# Changing a minibinder against 5-formyltetrahydrofolate cyclo-ligase

The target is 5-formyltetrahydrofolate cyclo-ligase from Fannyhessea vaginae.

Target sequence: MYYKDVRCALGTQKRYESDSKIISNFVQSSIYHKAQSVCLYYSFAEEINTHTLASRVLVDQKQLILPRVNKTCHDLDFYRVQDLSTLCKGTFGIFEPSRESSSLIDITQIATCDKSMVVVVPGLVFDKFGYRLGYGAGYYDRILDKLSRVAYVTTVGLCRAQTLLDDLHALHLVEAHDRPVDVVITQTSMYDTTIKLS

Starting binder sequence: QSEESIIDFIKVLIEIFEYYDEFSDDSIKQLAKMFKKLKKFLSKKKSRKQIQQAAEALEDGDFDKVIQILKEMRKELKEEQ

Backbone model:
């Protein structure tokens, strides 16, 4: 018990430090600077911590877009959020946009008009080609597929270097309908994944 | 698929279970699926049994046992190179 408790505390601080560096690398990128709209997930549990990033998007006067699971259609609804204090805890303790205090939007319409949208996609594991494992069994694959027919969206995976793999196809863990992100950012590196596959 | 790719994936899995102390239910389901998919690509009967036992331990929430099994697997796979 003693070693596990100490290890958990050290692991939590190490993740916090790594996540802060990952967010700093993203915010300093030309991708972020050029973006007028930033679609984020609001992080939970083991996910890369996006809470300070959500605040930064608003401070930078960019449009902040957050998802909410639509349980009826098993899909994501997207909301423009102007005030993070209005986020509500949902059924599983996950903070999500309030329908009363935030505006439902059509993300594909915004992407078509804006020509400078960034979508940050969650993943437990990424590879250097932008493929991911974990989280949501295809929610993001469906939105990435929909957005692929709409120009001027940049998709970004935030990943701890410790959980970055070389190639998920070599492990046969990528399926035909899986969509890669355009860029993977770690605390130490940035990988543009479009060069080899486009 | 090289043995080196499998060894590296097991290393990442160990890292996940050693440093992440909270997991969503969706993450657990996805990891269990990954273990079952990985089983097909392990050539040795012992390794396939080990990954099946790790998947069962994961579904039971016994992360210490998952780590133990994965470390044994990685050691044995590295020794065979």
């Amino acid at each position: 018990m003693y070693y596990k408790d100490v290890r958990c505390a050290l692991g939590t601080q190490k993740r916090y430090e790594s996540d802060s560096k990952i967010i700093s690398n993203f915010v300093q990128s030309s991708i972020y600077h050029k973006a007028q709209s930033v679609c984020l997930y609001y992080s939970f549990a083991e996910e890369i911590n996006t809470h300070t990033l959500a605040s930064r998007v608003l401070v930078d006067q960019k449009q902040l877009i957050l998802p909410r699971v639509n349980k009826t259609c098993h899909d994501l609804d997207f909301y423009r959020v102007q005030d993070l204090s209005t986020l509500c805890k949902g059924t599983f303790g996950i903070f999500e946009p309030s329908r009363e205090s935030s505006s439902l939007i059509d993300i594909t319409q915004i992407a078509t008009c804006d020509k400078s949208m960034v979508v940050v996609v969650p993943g437990l594991v990424f590879d250097k080609f932008g493929y991911r494992l974990g989280y949501g069994a295809g929610y993001y694959d469906r939105i990435l597929d929909k957005l692929s027919r709409v120009a001027y969206v940049t998709t970004v995976g935030l990943c701890r270097a410790q959980t970055l793999l070389d190639d998920l196809h070599a492990l046969h863990l990528v399926e035909a309908h899986d969509r890669p992100v355009d860029v993977v950012i770690t605390q130490t590196s940035m990988y543009d994944t479009t060069i080899k596959l486009s | 698929q090289s043995e080196e790719s499998i060894i590296d994936f097991i290393k990442v899995l160990i890292e996940i279970f050693e440093y992440y102390d909270e997991f969503s239910d969706d993450s657990i389901k996805q990891l269990a699926k990954m273990f079952k998919k990985l089983k097909k690509f392990l050539s040795k009967k012992k390794s396939r049994k080990q990954i099946q036992q790790a998947a069962e331990a994961l579904e039971d929430g016994d992360f210490d046992k998952v780590i133990q099994i994965l470390k044994e697997m990685r050691k044995e796979l590295k020794e065979e190179q």

All structures and effects on binding described here are computed predictions, not measurements.

## The binder's first helix and the adjoining loop

Binder D8, in the first helix, lies near another negative charge, target D166. Suppose D8→Q were present: would this make a poorer binder?

Prediction: No, a better one, and this mutant becomes the current lead. Q8 rests against target L165 and D166 and hydrogen-bonds to the D166 backbone. The neutral amide probably replaces repulsion with a useful polar contact.

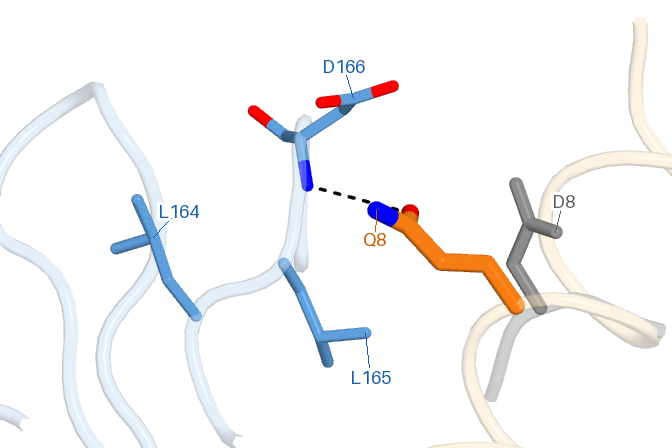
D8→Q, with the old side chain in gray, the new one in orange, and target L164, L165 and D166 in blue. Here and below, any dashes link polar atoms that lie close in one sampled model; only those that persist from model to model count as bonds in the text.

Binder E15, in the same helix, touches target Q162 and forms a salt bridge with target K14. In the loop, binder D21 touches target C8, hydrogen-bonds to T12 and pairs with R15. With E15→L and D21→L together, is binding tighter, looser or the same?

Prediction: Looser, so neither change is kept. L15 still meets target Q162, and L21 lies against target R7 and C8. Both salt bridges and the T12 bond vanish, as does binder Q8's hydrogen bond. These losses may explain the result, but neither change can be blamed alone.

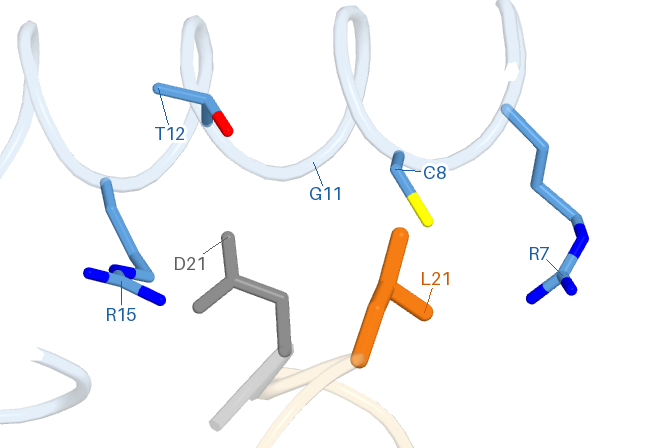
D21→L beside target R7, C8, T12 and R15.

Would you expect D21→T alone, at that contact with target C8, T12 and R15, to loosen the binder's hold?

Prediction: Yes, it loosens, and D21 stays. Threonine keeps only the contact with target C8, suggesting that a small polar group cannot stand in for the carboxylate.

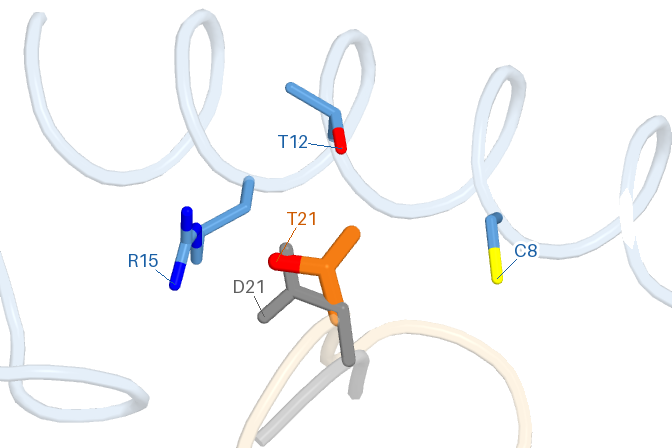
D21→T beside target C8, T12 and R15.

Binder V12, in the first helix, nestles against target T163 and L165. Could V12→H cost the binder some grip?

Prediction: Yes, a great deal, so V12 stays. Histidine keeps only target L165, and binder Q8 loses its contacts with target L165 and D166. The larger, polar ring probably fits badly enough to disturb its neighbor on the helix.

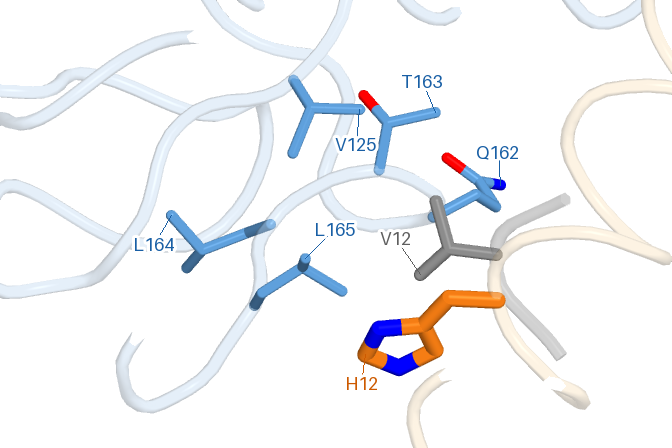
V12→H beside target V125, T163 and L165.

Binder E22, in the loop, leans on target A45. How does binding shift, if at all, with E22→D?

Prediction: It hardly shifts, and the current lead stands. The shorter acid still reaches target A45, so the extra length seems unnecessary.

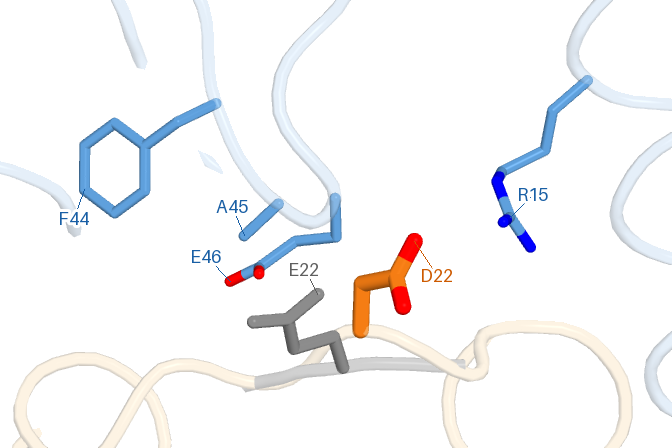
E22→D beside target F44, A45 and E46.

V12→L enlarges the binder's hydrophobic side chain next to target T163 and L165. Keep or toss?

Prediction: Toss; binding worsens sharply. Leucine retains both contacts and adds target V125, but binder Q8 loses target D166 and binder F9 loses target L165. As with histidine, added bulk appears to disrupt nearby contacts.

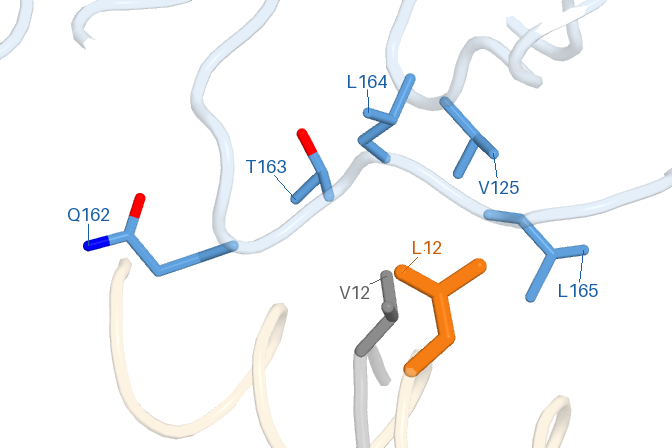
V12→L beside target V125, T163 and L165.

Binder Q8 touches target L165 and D166 and bonds to the latter's backbone. Suppose it changes, Q8→L: is the mutant a poorer binder?

Prediction: Yes, a far poorer one, so Q8 stays. Leucine still touches target L165 but loses D166. Its side chain cannot hydrogen-bond, which suggests that glutamine does more here than remove a charge.

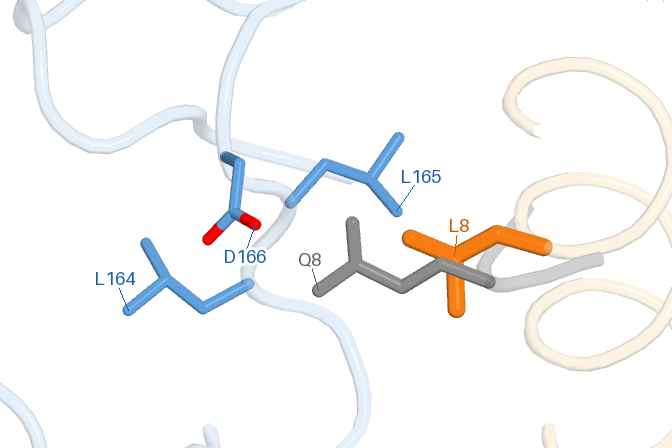
Q8→L beside target L164, L165 and D166.

## The target's leucine patch and its rim

Binder F9, in the first helix, sits among target L133, L165, L171 and L173, while binder L31, in the second, meets target L124. What is your verdict on F9→E with L31→F: tighter, looser or the same?

Prediction: Much looser, and both changes are dropped. E9 keeps only target L171 and L173, and F31 still meets target L124. The binder shifts position, and its Q8 loses the hydrogen bond. A charge among leucines is a likely cause, though the bulkier F31 may contribute.

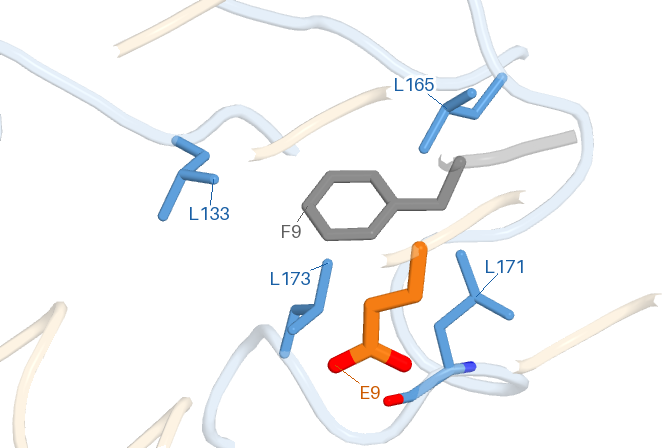
F9→E among target L133, L165, L171 and L173.

Binder Y19 ends the first helix, touching target G11 and making a backbone hydrogen bond to target R15. Would you expect Y19→E to loosen the hold?

Prediction: No, the hold is about the same, and the current lead stands. The contact with target G11 goes, but the backbone bond survives, so the ring seems to add little.

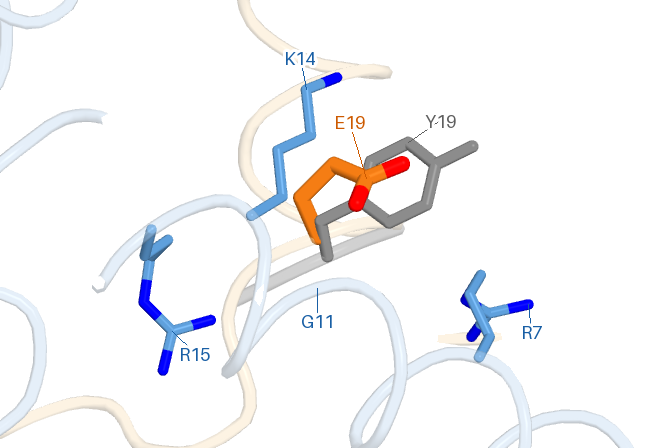
Y19→E beside target R7, G11, K14 and R15.

Binder E15 pairs with target K14 and touches target Q162. Could E15→Y cost some grip?

Prediction: No, the grip tightens, and this mutant becomes the current lead. Tyrosine gives up the salt bridge but lies against both target Q162 and T163. Packing by its broad ring probably outweighs the lost charge pair.

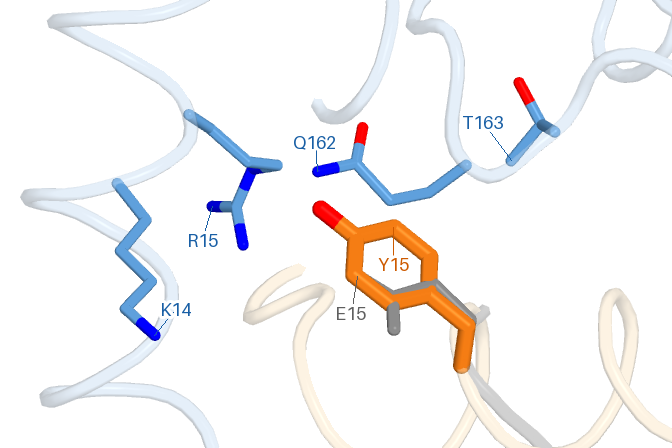
E15→Y beside target K14, Q162 and T163.

Binder Y19 still contacts target G11 and R15. Does binding shift with Y19→M, and if so, which way?

Prediction: It doesn't shift appreciably, and the change is not adopted. Methionine preserves both the contact with target G11 and the backbone bond to R15, again suggesting that the ring is dispensable.

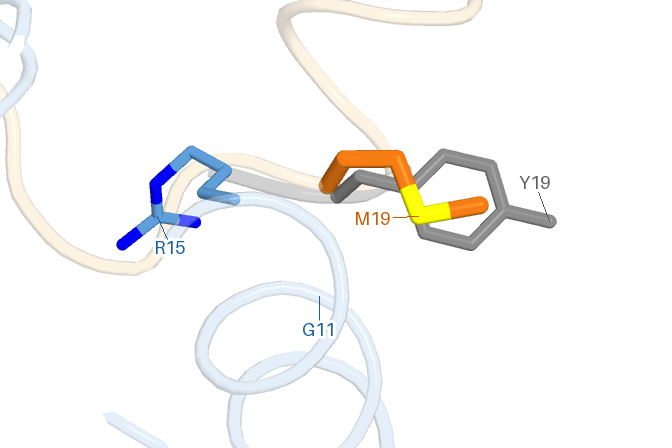
Y19→M beside target G11 and R15.

Binder I16, in the first helix, fits against target L124 and T163. I16→N: keep or toss?

Prediction: Toss; binding worsens greatly. Asparagine only grazes those two residues, and binder D21 loses its hydrogen bond to target T12. A polar amide is probably a poor substitute for hydrophobic packing here.

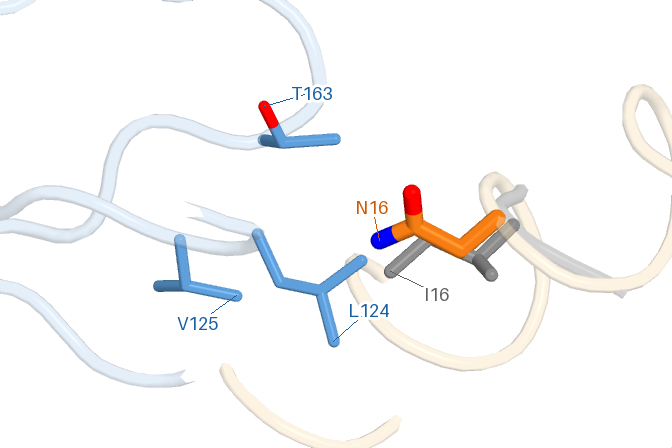
I16→N beside target L124, V125 and T163.

## The binder's loop and its flanking helices

Binder E18, near the end of the first helix, only brushes target R7. Suppose E18→Q were present: would the binder be poorer?

Prediction: No, about as good as before, and E18 stays. Q18 has no lasting target contact, as suits a peripheral position. Binder S24 and D26 gain hydrogen bonds to target E46 and G136, without evident benefit.

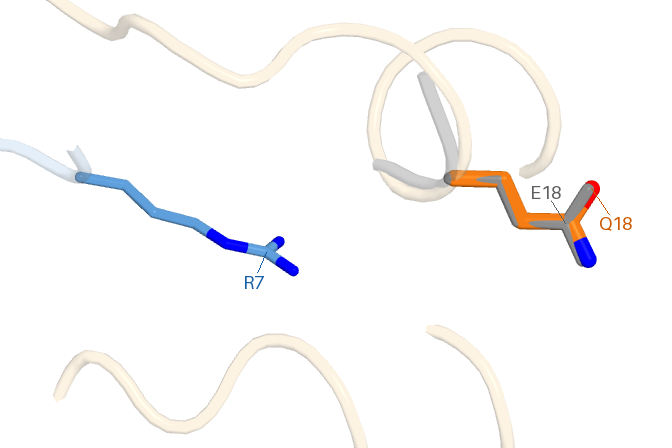
E18→Q beside target R7.

Binder D25, at the start of the second helix, makes no consistent contact with the target. Is binding with D25→S tighter, looser or the same?

Prediction: About the same, so the current lead stands. S25 touches target M1, their backbones hydrogen-bond, and other binder residues pick up target Y3 and D5. The contacts do not explain why these additions bring no gain.

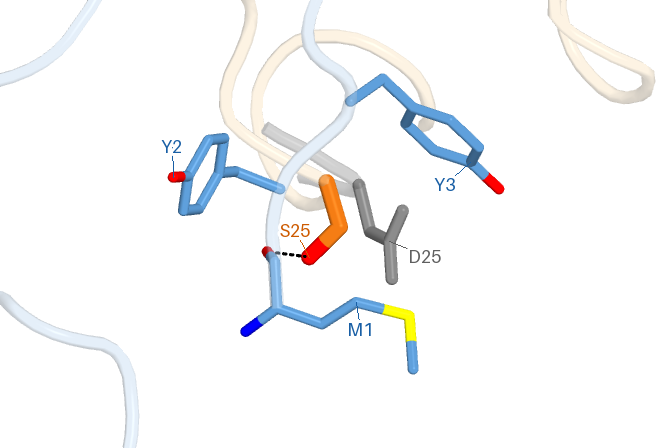
D25→S beside target M1, Y2 and Y3.

Binder Y19 contacts target G11 and R15, and binder S27, in the second helix, hydrogen-bonds to target E46. Would you expect Y19→Q with S27→T to loosen the hold?

Prediction: No, it tightens, and both changes enter the current lead. Q19 keeps the backbone bond to target R15, while T27 leaves target E46 and skims L124 and Y135. Binder E22 slips from target A45, and binder D21 gains a backbone bond to target E46 despite their like charges. The loop may settle more favorably, but neither change can be credited alone.

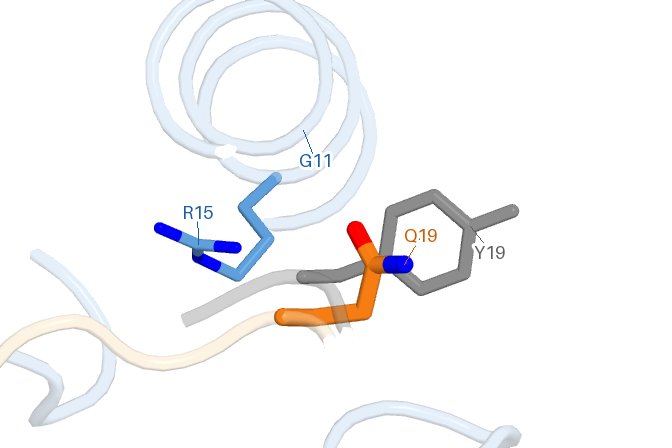
Y19→Q beside target G11 and R15.

Binder E22 now makes only faint contact with target A45 and E46. How does binding shift, if at all, with E22→D in this setting?

Prediction: It stays about level, and E22 remains. Aspartate just brushes target E46, so neither acid seems to contribute much.

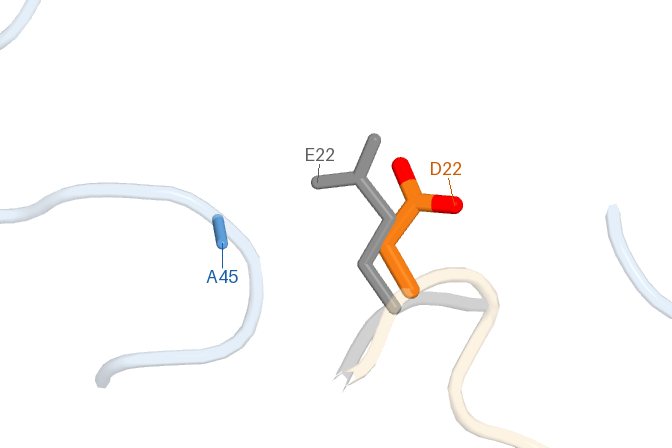
E22→D beside target A45.

Binder Y20, in the loop, lies against target R15, E46 and L124 and hydrogen-bonds to R160. Could Y20→E cost some grip?

Prediction: Yes, the grip loosens, and Y20 stays. Glutamate forms a salt bridge with target R15 and still touches E46, but loses L124 and R160. The new charge pair apparently cannot replace the ring's packing and hydrogen bond.

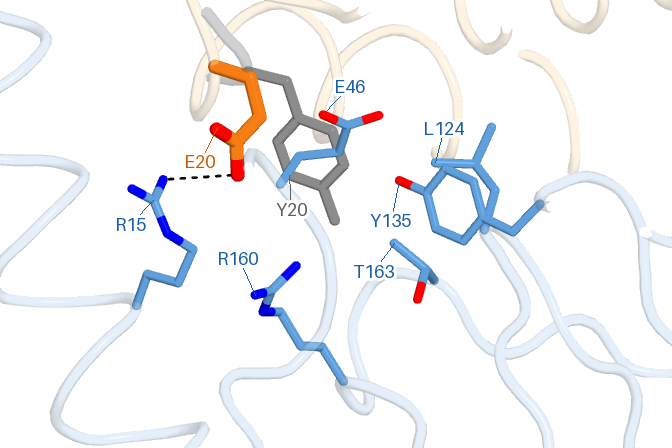
Y20→E beside target R15, E46, L124 and R160.

V12→P puts proline at the binder's contact with target T163 and L165. Keep or toss?

Prediction: Toss; binding is far worse. Proline keeps only target L165, and binder Q8 loses target L165 and D166. Lacking a backbone amide hydrogen, proline probably distorts the helix.

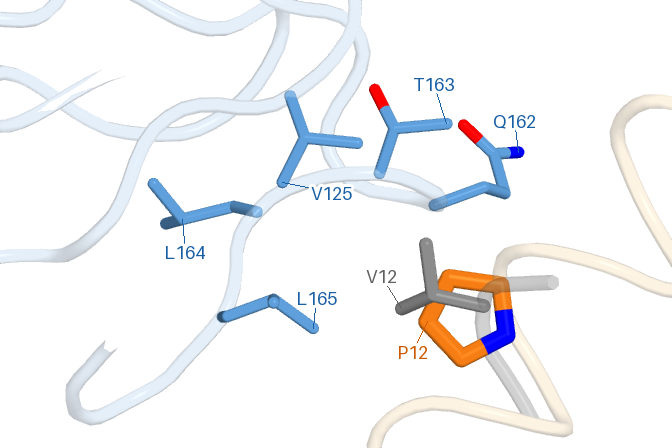
V12→P beside target V125, T163 and L165.

## The whole interface

The best design carries D8→Q, E15→Y, Y19→Q and S27→T. It is predicted to bind far better than the starting binder, with a confidently modelled interface.

Its sequence: QSEESIIQFIKVLIYIFEQYDEFSDDTIKQLAKMFKKLKKFLSKKKSRKQIQQAAEALEDGDFDKVIQILKEMRKELKEEQ

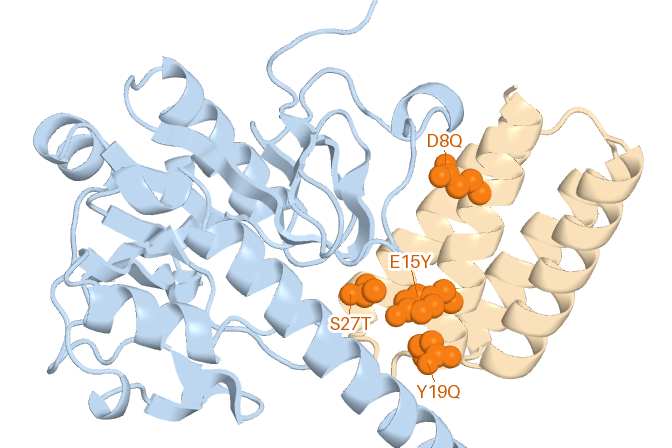
The final complex, with the target pale blue, the binder pale orange and the changed side chains as orange spheres.

The predictions favor a first helix that lays hydrophobic side chains against target L124, T163, L165, L171 and L173. On the binder, that means compact valine at 12, isoleucine at 16 and probably phenylalanine at 9. Beside these, they favor glutamine at 8 to bond with the target D166 backbone, and tyrosine at 15 to cover target Q162 and T163.

In the binder's loop, they favor tyrosine at 20 and aspartate at 21, although the aspartate's partners vary between designs. Binder Q19 and T27 are favored as a pair, while the single changes at 18, 19, 22 and 25 make little predicted difference.

The predictions argue against an acid or leucine at binder position 8, extra bulk or proline at 12, a polar amide at 16, an acid at 20 and probably a charge at 9.